The nanobody covered a patch of loops on zebrafish leucine-rich repeat-containing protein 39 (lrrc39), where aspartate, glutamate and arginine side chains lay among polar and hydrophobic ones.

Target sequence: MTGVTVCCGTVNSIKALWETRIKKTKDDLKKEKEQKDRRAVGRLTGAWEDRIILAKLKEKIVTEEGRVILRIEKEEWKTLPPALVQLSQIQEWQLHRIGLQRIPRFISSFQSLIVLDLSRNSVTEIPKEIGKLTRLRELLLSYNRVSYVPEELGCCENLEKLELAMNRDLDELPTQLSNLKKLSHLDLSMNQFTTIPDCVVNLPSLEWLDMGSNILETLPDNIHRMEKLHTLWLPRNELEYLPDNISRMKSLDTLVLSKNKLRDIPPLMEGMSNLRFVNFRDNPLTYDVTLPDLNEDVEEEENDREMFGREFMNFYIQEARKRGSQNFTSVLNVMLEGVSETA

Starting nanobody: EVQVVESGGGLVQPGGSLRLSCAASGFTFSRYSYAMAWYRQAPGNQHERVAIITSGGTTNYPDSVKGRFTISRDNAKNTGYLQMNSLKSEDTAVYYCAARYWGEGYRPEYDYWGQGTQVTVSS

Predicted complex (target, then binder):
């Protein structure tokens, strides 16, 4: 009880501070919304007001490398005005830290949209109208409050990049997400996933997956169906073992498994010739293994050996095989002697 | 101060049932994102997670208890439950409740563990 009390007190103080800051932020956003609502009512409709709003939006438009971009950053826009539809030829929305609470349903009018970057806002829903954006290649919604992904996102047939990191209540995806034949980059880190969803395993073109800082306990046995996956980030989960089929992931180059609960490394991973970077740091591996010393003159490469981890992995597997063989022989001898005595 | 306290453990015969409770106190916002999980530890073994329920209500179980154990949560009471049916002798362990807390911008981690409640399954 004694040492726990000190730790609990410190943790409780930090959490209380964070809760106060979150409440204040929410209260501030509510007051700002109410003030804007009163301004909108006091400035009731007229051609003059519509022209002012449209002019403000046009000032936010830039052209870069042939793309028409709506760029707003660190300016309060809790909602987007319907007048924005008059600029439906916009190809990118880059709207960061504007306090946006909703993706407007009129998003469907932006048929030229290629990039929708709404990172670091307060978006709670992706509207079903997102599925009308068949030219969309990137949807970036990290650091928002999305708790549900609509099945209509599967209609965005040209989507190549989807980022939903730090949407802290997100814990599942619609099965229709597997319809995204071009999706190569998926970031689902810092959420509440307890498994890798089947629809993710069934993405035919996925090359890069981050599910770090979730609550994964196991990986699916059919993970090898991800034939194009070359980068898999899984740090800070609760993985206790890896399925043997992980060794069949022929394209895998980078595998980060730090800060999990892994007890062993599947021996067949020794044959993964494309695996360059593998990280098992901070796992309770059964055997305590230290890499053989290199020449003392190669000191700076020691961090690389741990960071890139292939040498450690292969050495661990060889030592585990050696030690396991010795243990098995001893157990077998005891079992055979016991059977002889009882039989 | 946030605390979790387990209750409902005891001695039960094989095939019996128990319902464990995990009462959380010290939460200021019951809507705030958190997950609740149950772990067990038998002598000589490491902790095994036997159930988890996310803030969105998604549940997950290992094969060893799937179909026999059910986790649930009553957000109004800040209480989680583990219904354990068809108990077997290998379910004998100390059962721990854990709560993981998410703040805006914070990384998830299990912040709060109970002291454990003993479950013994024997004839």
């Amino acid at each position: 009880m004694t040492g726990v009390t000190v730790c609990c007190g410190t943790v409780n103080s930090i959490k209380a501070l964070w809760e106060t800051r979150i409440k204040k932020t929410k209260d501030d956003l509510k007051k700002e919304k109410e003030q804007k609502d009163r301004r909108a009512v006091g400035r009731l409709t007229g051609a003059w007001e519509d022209r002012i709003i449209l002019a403000k939006l046009k000032e936010k438009i830039v052209t870069e490398e042939g793309r028409v971009i709506l760029r707003i950053e660190k300016e309060e826009w809790k909602t987007l005005p319907p007048a924005l539809v008059q600029l439906s030829q916009i190809q990118e929305w880059q709207l960061h830290r504007i306090g946006l609470q909703r993706i407007p349903r009129f998003i469907s009018s932006f048929q030229s949209l290629i990039v929708l970057d709404l990172s670091r806002n307060s978006v709670t829903e992706i509207p079903k109208e997102i599925g009308k954006l068949t030219r969309l290649r990137e949807l970036l919604l990290s650091y928002n409050r999305v708790s549900y992904v609509p099945e209509e996102l599967g209609c965005c047939e040209n989507l190549e990049k989807l980022e939903l990191a730090m949407n802290r209540d997100l814990d599942e995806l619609p099965t229709q997400l597997s319809n995204l034949k071009k999706l190569s980059h998926l970031d689902l880190s810092m959420n509440q996933f307890t498994t890798i969803p089947d629809c993710v395993v069934n993405l035919p073109s996925l090359e890069w997956l981050d599910m770090g800082s979730n609550i994964l306990e196991t990986l699916p046995d059919n993970i090898h169906r991800m034939e194009k996956l070359h980068t898999l980030w899984l740090p800070r989960n609760e993985l206790e073992y890896l399925p043997d089929n992980i060794s069949r992931m022929k394209s895998l180059d980078t595998l980060v498994l730090s800060k999990n609960k892994l007890r062993d490394i599947p021996p067949l991973m020794e044959g993964m010739s494309n695996l360059r970077f593998v990280n098992f740091r901070d796992n309770p591996l059964t055997y305590d293994v230290t890499l053989p010393d290199l020449n003392e003159d190669v000191e700076e490469e020691e961090n690389d050996r741990e960071m890139f981890g292939r040498e450690f992995m292969n050495f661990y597997i060889q030592e585990a095989r050696k030690r396991g063989s010795q243990n098995f022989t001893s157990v077998l001898n005891v079992m055979l002697e016991g059977v002889s005595e009882t039989a | 101060e946030v605390q979790v306290v387990e209750s409902g453990g005891g001695l039960v015969q094989p095939g019996g049932s128990l319902r464990l409770s995990c009462a959380a106190s010290g939460f200021t916002f019951s809507r705030y994102s958190y997950a609740m999980a149950w772990y067990r530890q038998a002598p000589g073994n490491q902790h095994e997670r036997v159930a988890i329920i996310t803030s969105g209500g998604t549940t997950n179980y290992p094969d060893s208890v799937k179909g026999r154990f059910t986790i649930s949560r009553d957000n109004a009471k800040n209480t989680g439950y583990l219904q354990m049916n068809s108990l077997k002798s290998e379910d004998t362990a100390v059962y721990y409740c854990a709560a993981r807390y998410w703040g805006e911008g914070y990384r998830p981690e299990y912040d709060y563990w109970g002291q454990g409640t003993q479950v013994t399954v024997s004839s």

Residues were numbered sequentially along each chain, without an antibody numbering scheme. Every structure described here, and every gain, loss or lack of change, was computed rather than measured.

At the start, the binder's CDR1 met target Arg168 and Asp169 through Ser33. In CDR2, Thr54, Ser55 and Thr58 formed a hydrogen-bond network with target Asp169, Asp171 and Gln192, while Ile52 rested on target Ile215. Trp102 in CDR3 lay across target Arg168, Gln192 and Ile215. The framework also took part, with Tyr39, Gln46 and Arg49 facing target Glu217, Glu238 and Arg263.

## Variant 1: T58S/G103T

With T58S in CDR2 and G103T in CDR3, the variant scored slightly below the starting sequence. Binder Ser58 lacked threonine's methyl group but kept the hydroxyl and the hydrogen bond to target Asp171. Thr103, like the glycine before it, only grazed target Arg168, and binder Ser33 gained a hydrogen bond to that arginine. These contacts did not explain the small decline, and the start remained the parent sequence.

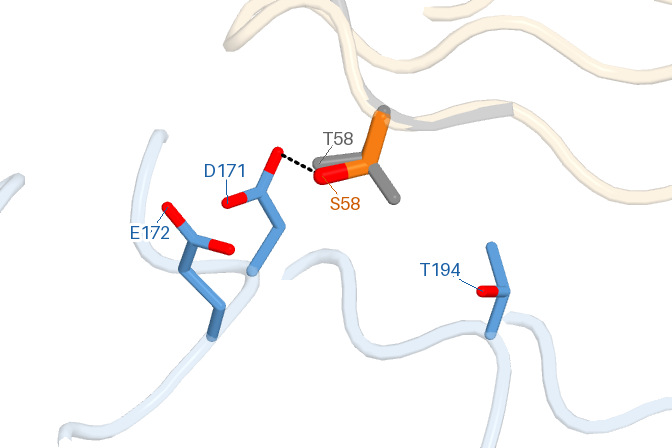
T58S is shown with the old side chain in gray, the new one in orange, and target Asp171, Glu172 and Thr194 in blue. In every panel, a dashed line is a polar contact in that particular model; the text counts only contacts that most of the models share.

## Variant 2: T58S/Y101F

Pairing T58S with the CDR3 replacement Y101F slightly reduced predicted binding. Binder Ser58 kept the hydrogen bond to target Asp171 and also packed against it. Binder position 101 had no lasting contact with the target as either tyrosine or phenylalanine, so any cost of removing its hydroxyl was probably indirect. Neither replacement was kept.

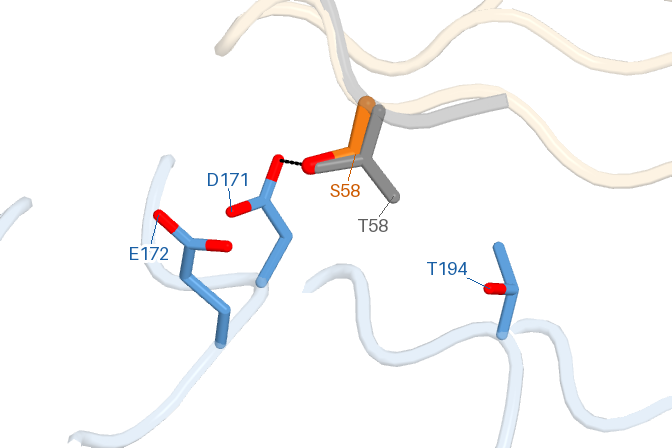
T58S is shown beside target Asp171, Glu172 and Thr194.

## Variant 3: T58S/Y101T

The T58S/Y101T variant was predicted to bind more weakly than the parent sequence. It could not be placed reliably on the target, leaving the fate of the hydrogen bond to target Asp171 unknown. Since it differed from variant 2 only at binder position 101, a small branched residue appeared less suitable there than an aromatic ring. The ring may have supported the shape of CDR3 without itself engaging the target. The parent sequence was retained.

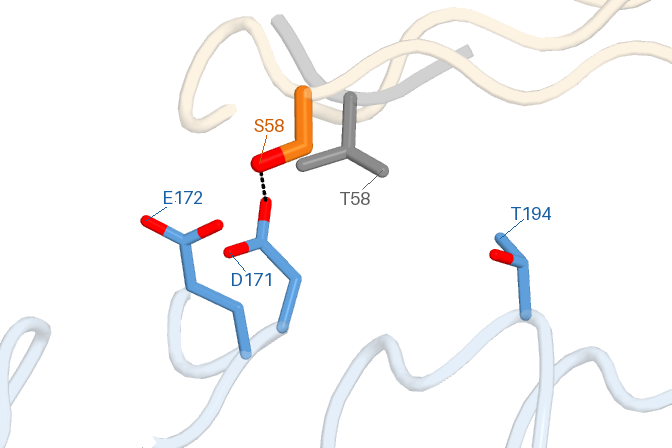
Target Asp171, Glu172 and Thr194 are drawn around the T58S replacement.

## Variant 4: S33A/G57A

S33A in CDR1 and G57A in CDR2 together reduced predicted binding sharply. In the parent sequence, Ser33 lay against target Arg168 and hydrogen-bonded to Asp169, while binder Gly57 just brushed target Asp171. The variant gave no dependable bound structure. Alanine could not have supplied the serine's hydroxyl, and a methyl group at position 57 might have strained the CDR2 turn, but the two effects were not separated. Both replacements were dropped.

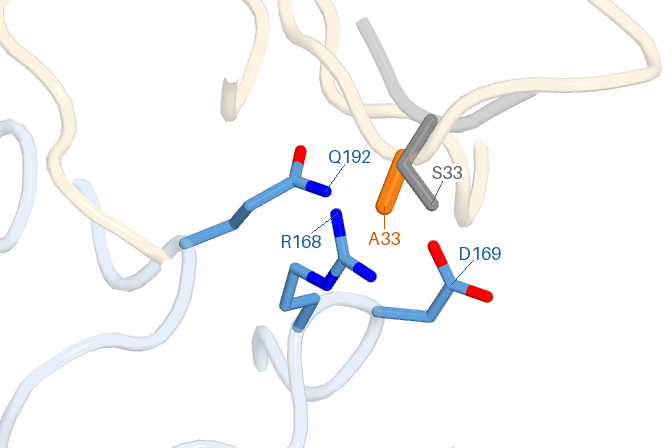
S33A is shown with target Arg168, Asp169 and Gln192.

## Variant 5: F27S/T28I/T58S

Predicted binding was essentially unchanged by F27S/T28I/T58S. Binder positions 27 and 28 in CDR1 made no persistent target contact before or after, which may explain their tolerance of quite different side chains. Ser58 again hydrogen-bonded to target Asp171 and packed against it. Binder Arg107 came close to target Arg236, a potentially repulsive pairing with no evident net cost. The parent sequence stayed in place.

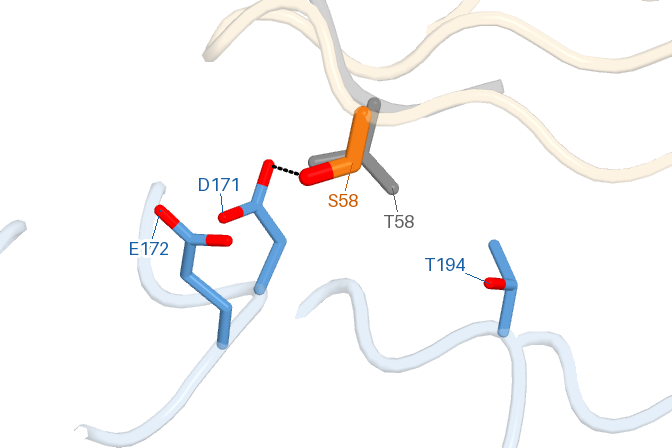
The T58S replacement appears alongside target Asp171, Glu172 and Thr194.

## Variant 6: I52V/T58S

The CDR2 pair I52V/T58S was predicted to bind more tightly than the parent sequence. Binder Ile52 had rested on target Ile215, whereas the shorter valine lay against target Thr194. Ser58 held target Asp171 by hydrogen bonding and packing. T58S had accompanied no gain in earlier variants, which suggested that valine, alone or with the serine, let CDR2 settle more comfortably. Neither replacement was tested singly, and both entered the new parent sequence.

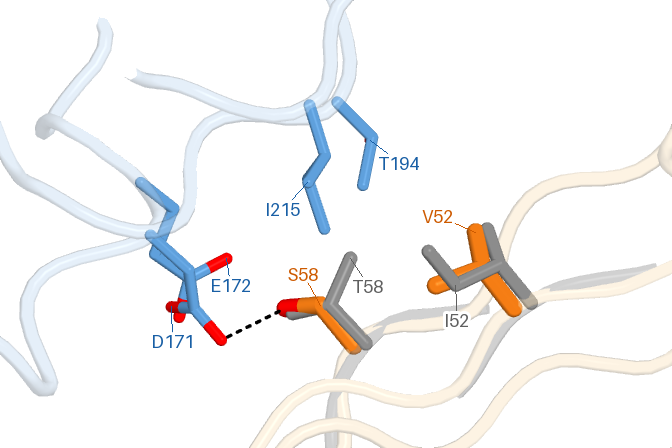
T58S and I52V are shown with target Asp171, Glu172, Thr194 and Ile215.

## Variant 7: G56K/P62K

G56K in CDR2 and P62K in the framework greatly improved predicted binding. Binder Gly56 had scarcely reached target Asp171. Lys56 formed a salt bridge with it, packed along target Ser147, Asp169 and Asp171, and hydrogen-bonded to the Ser147 backbone. Binder Pro62 had only skimmed target Glu217, while Lys62 formed salt bridges with target Glu217 and Glu240.

Elsewhere, binder Ser33 gained a hydrogen bond to target Gln192, binder Arg49 lost its salt bridge to target Glu217, and binder Ser58 stopped packing against target Asp171. Long, positive side chains plausibly suited both acidic patches, although the share of each lysine was unresolved. This variant became the parent sequence.

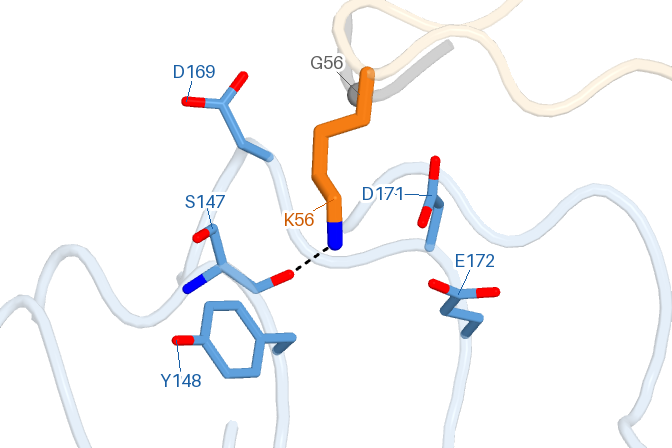
G56K is shown among target Ser147, Tyr148, Asp169, Asp171 and Glu172.

## Variant 8: R31S/G105Y/Y106G/R107W

Combining R31S in CDR1 with G105Y/Y106G/R107W in CDR3 left predicted binding about level. None of the old residues had engaged the target consistently, nor did Ser31. Binder Trp107 now lay against target Trp18, Ile22, Met190 and Arg236, binder Tyr105 met target Lys33, and binder Gly106 grazed target Leu29 and Met166.

In the framework, the backbones of His47 and Arg49 gained hydrogen bonds to target Arg263 and Glu240, respectively. However, Arg49 lost its salt bridge to target Glu238, and binder Glu48 approached the like-charged Glu240. Gains and losses may have cancelled, and the variant was not carried forward.

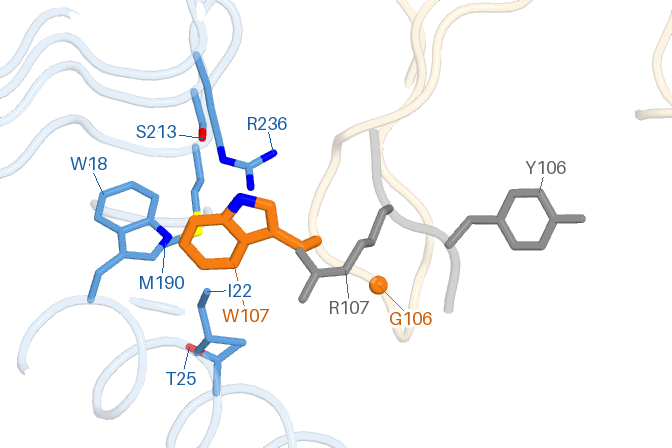
R107W and Y106G are shown with target Trp18, Ile22, Thr25, Met190, Ser213 and Arg236.

## Variant 9: G105Y/Y106G

On its own, G105Y/Y106G scored about the same as the parent sequence. These previously unengaged CDR3 positions made only glancing contacts, Tyr105 with target Tyr143 and Met166, and Gly106 with target Met166 and Met190. The framework contacts shifted as in variant 8. Moving the aromatic ring one place along the loop apparently offered little, and the parent sequence stood.

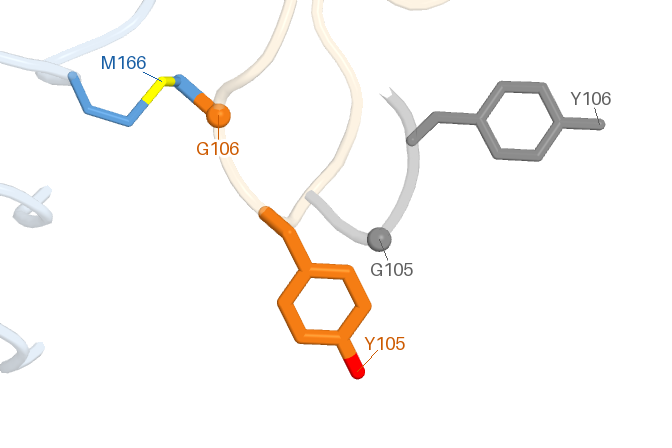
Y106G and G105Y are shown near target Met166, with the old binder laid onto the new pose.

## Variant 10: R31S/V52I/G105Y

R31S/V52I/G105Y made no appreciable difference to predicted binding. Binder Ile52 kept valine's contact with target Thr194 and regained Ile215, while binder Ser31 lightly touched target Arg168. Unlike the glycine it replaced, Tyr105 packed along target Lys26, Leu29, Lys30 and Lys33, with a backbone-to-backbone hydrogen bond to Lys26 and a hydrogen bond to Lys33. Binder Glu104 also met target Leu29 and Lys33, and binder Arg49 recovered its salt bridge to target Glu217. The contacts did not explain why this larger interface brought no benefit. The replacements were set aside.

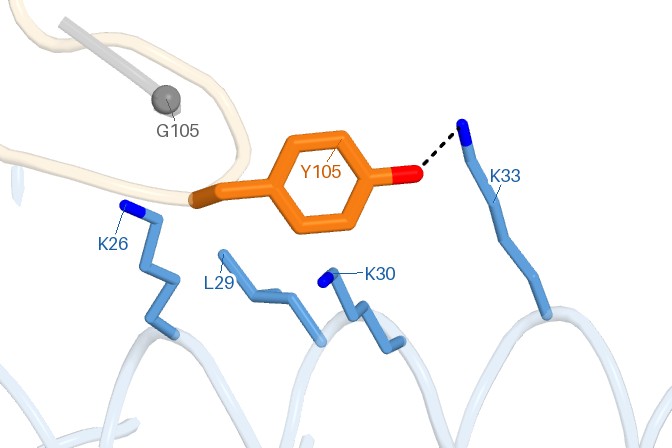
G105Y is shown beside target Lys26, Leu29, Lys30 and Lys33.

## Variant 11: V52I/K56G/K62A

The V52I/K56G/K62A variant scored far below the parent sequence. Binder Gly56 lost the hold on target Ser147 and Asp169 and the salt bridge to Asp171, and binder Ala62 lost the salt bridges to target Glu217 and Glu240. Added contacts, including binder Ile52 with target Ile215 and binder Tyr106 with target Met190, did not compensate. Because V52I had been tolerated in variant 10, removal of the lysines was the likelier cause. The parent sequence was kept.

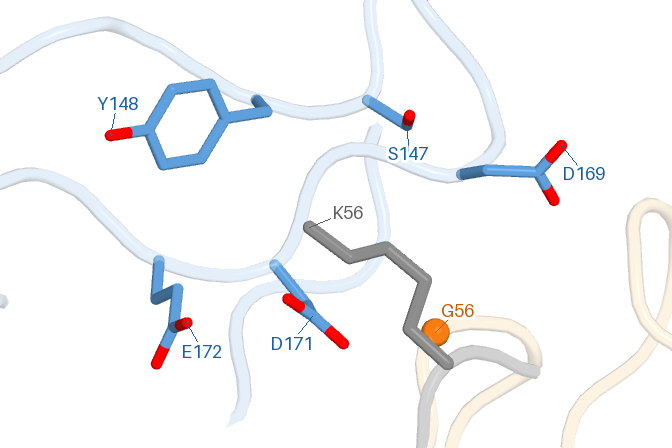
K56G is shown with target Ser147, Tyr148, Asp169, Asp171 and Glu172.

## Variant 12: Y32G/V52I/Y106G/R107Y

Predicted binding improved slightly with Y32G/V52I/Y106G/R107Y. Position 32 in CDR1 remained without a stable target contact, and binder Ile52 rested on target Ile215 instead of Thr194. In CDR3, previously unengaged positions reached the surface: Tyr107 packed against target Met190, and Gly106 brushed target Met166 and Met190. Binder Ser33 lost its hydrogen bond to target Gln192. An aromatic ring against methionine was a plausible benefit, but no replacement was isolated. All were carried into the parent sequence.

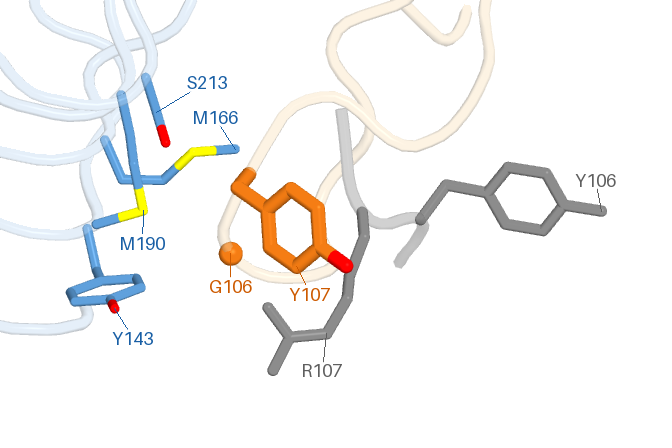
R107Y and Y106G are shown with target Tyr143, Met166, Met190 and Ser213, with the old binder laid onto the new pose.

## Variant 13: S55K/K56R/R100V

With S55K/K56R in CDR2 and R100V in CDR3, the variant was predicted to bind slightly more tightly. Binder Lys55 exchanged serine's side-chain hydrogen bonds for packing and a salt bridge with target Asp169, keeping its backbone bond to target Gln192. Arg56 preserved the lysine's packing and its bond to the target Ser147 backbone, and added a bond to that serine's side chain, but lacked the Asp171 salt bridge. Binder Val100 gave up arginine's salt bridge to target Glu238 and most of its contact with Ile215.

Binder Trp102 and Pro108 gained contacts with target Ser213, while binder Tyr107 left target Met190. The small net gain probably reflected these competing changes, and the variant became the parent sequence.

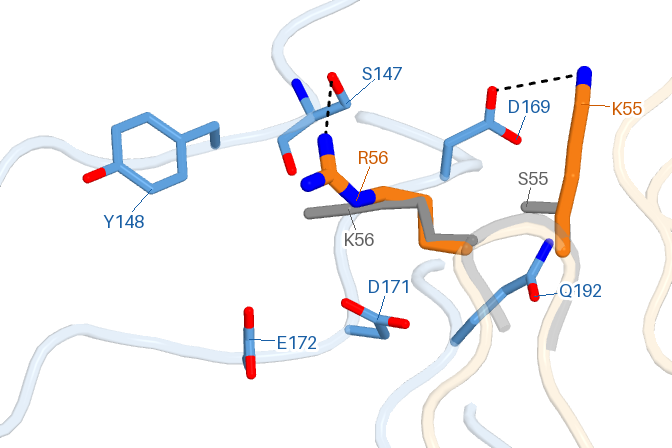
K56R and S55K are shown among target Ser147, Tyr148, Asp169, Asp171, Glu172 and Gln192.

## Variant 14: R56Y/W102L

R56Y in CDR2 with W102L in CDR3 was predicted to bind far more weakly. No reliable bound arrangement emerged, so only the old contacts offered clues. Tyrosine removed the positive charge beside target Asp169 and Asp171. Leucine lacked the broad ring and side-chain donor of Trp102, which had covered target Arg168, Asn191, Gln192 and Ile215 and hydrogen-bonded to the Asn191 and Ser213 backbones. Either loss could have been responsible, and neither replacement was kept.

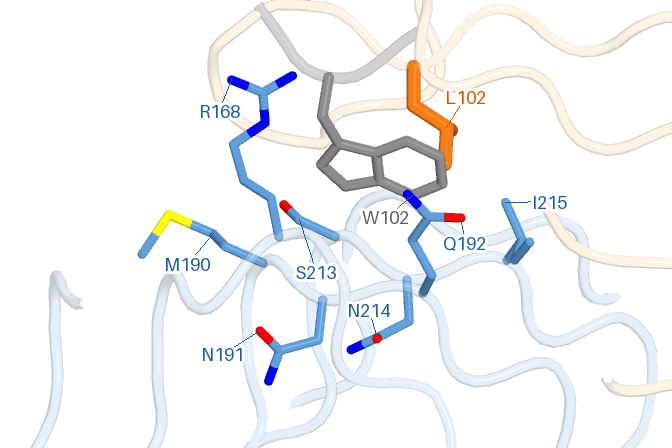
W102L is shown with target Arg168, Met190, Asn191, Gln192, Ser213, Asn214 and Ile215.

## Best design and what the predictions favored

Variant 13 was the best overall and was predicted to bind far more tightly than the start, with a confidently modelled interface. It carried Y32G/S55K/G56R/T58S/P62K/R100V/Y106G/R107Y.

Final sequence: EVQVVESGGGLVQPGGSLRLSCAASGFTFSRGSYAMAWYRQAPGNQHERVAIITKRGSTNYKDSVKGRFTISRDNAKNTGYLQMNSLKSEDTAVYYCAAVYWGEGGYPEYDYWGQGTQVTVSS

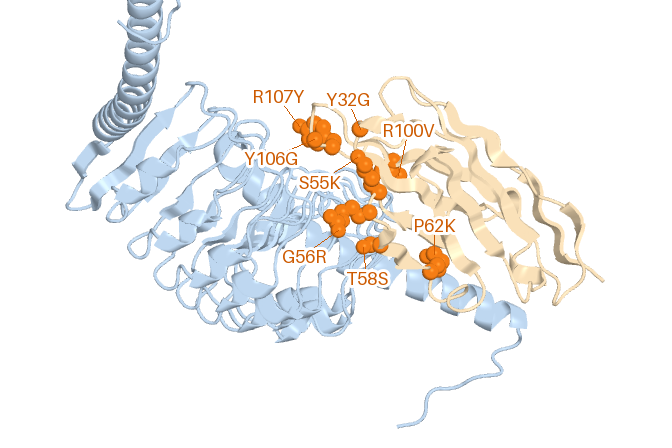
The final complex is shown with the target in pale blue, the binder in pale orange, and side chains that differ from the start as orange spheres.

The predictions most clearly favored long, positive side chains facing the target's acidic loops: lysine or arginine at binder position 56, near target Ser147, Asp169 and Asp171, together with lysine at 62, near target Glu217 and Glu240. Lysine at 55 fitted that pattern, though only as part of a slight combined gain.

The favored interface also kept binder Trp102 across target Arg168, Gln192 and Ile215, small hydroxyl-bearing residues at binder positions 33, 54 and 58 for the target aspartates, and isoleucine or valine at 52. Framework Tyr39, Gln46 and Arg49 supplied polar partners for target Glu238 and Arg263.

The predictions disfavored stripping the positive charges from binder positions 56 and 62, the pairs S33A/G57A and R56Y/W102L, and threonine in place of the aromatic residue at 101. Extending CDR3 contacts toward the target's N-terminal segment with bulky aromatic residues brought no net predicted advantage.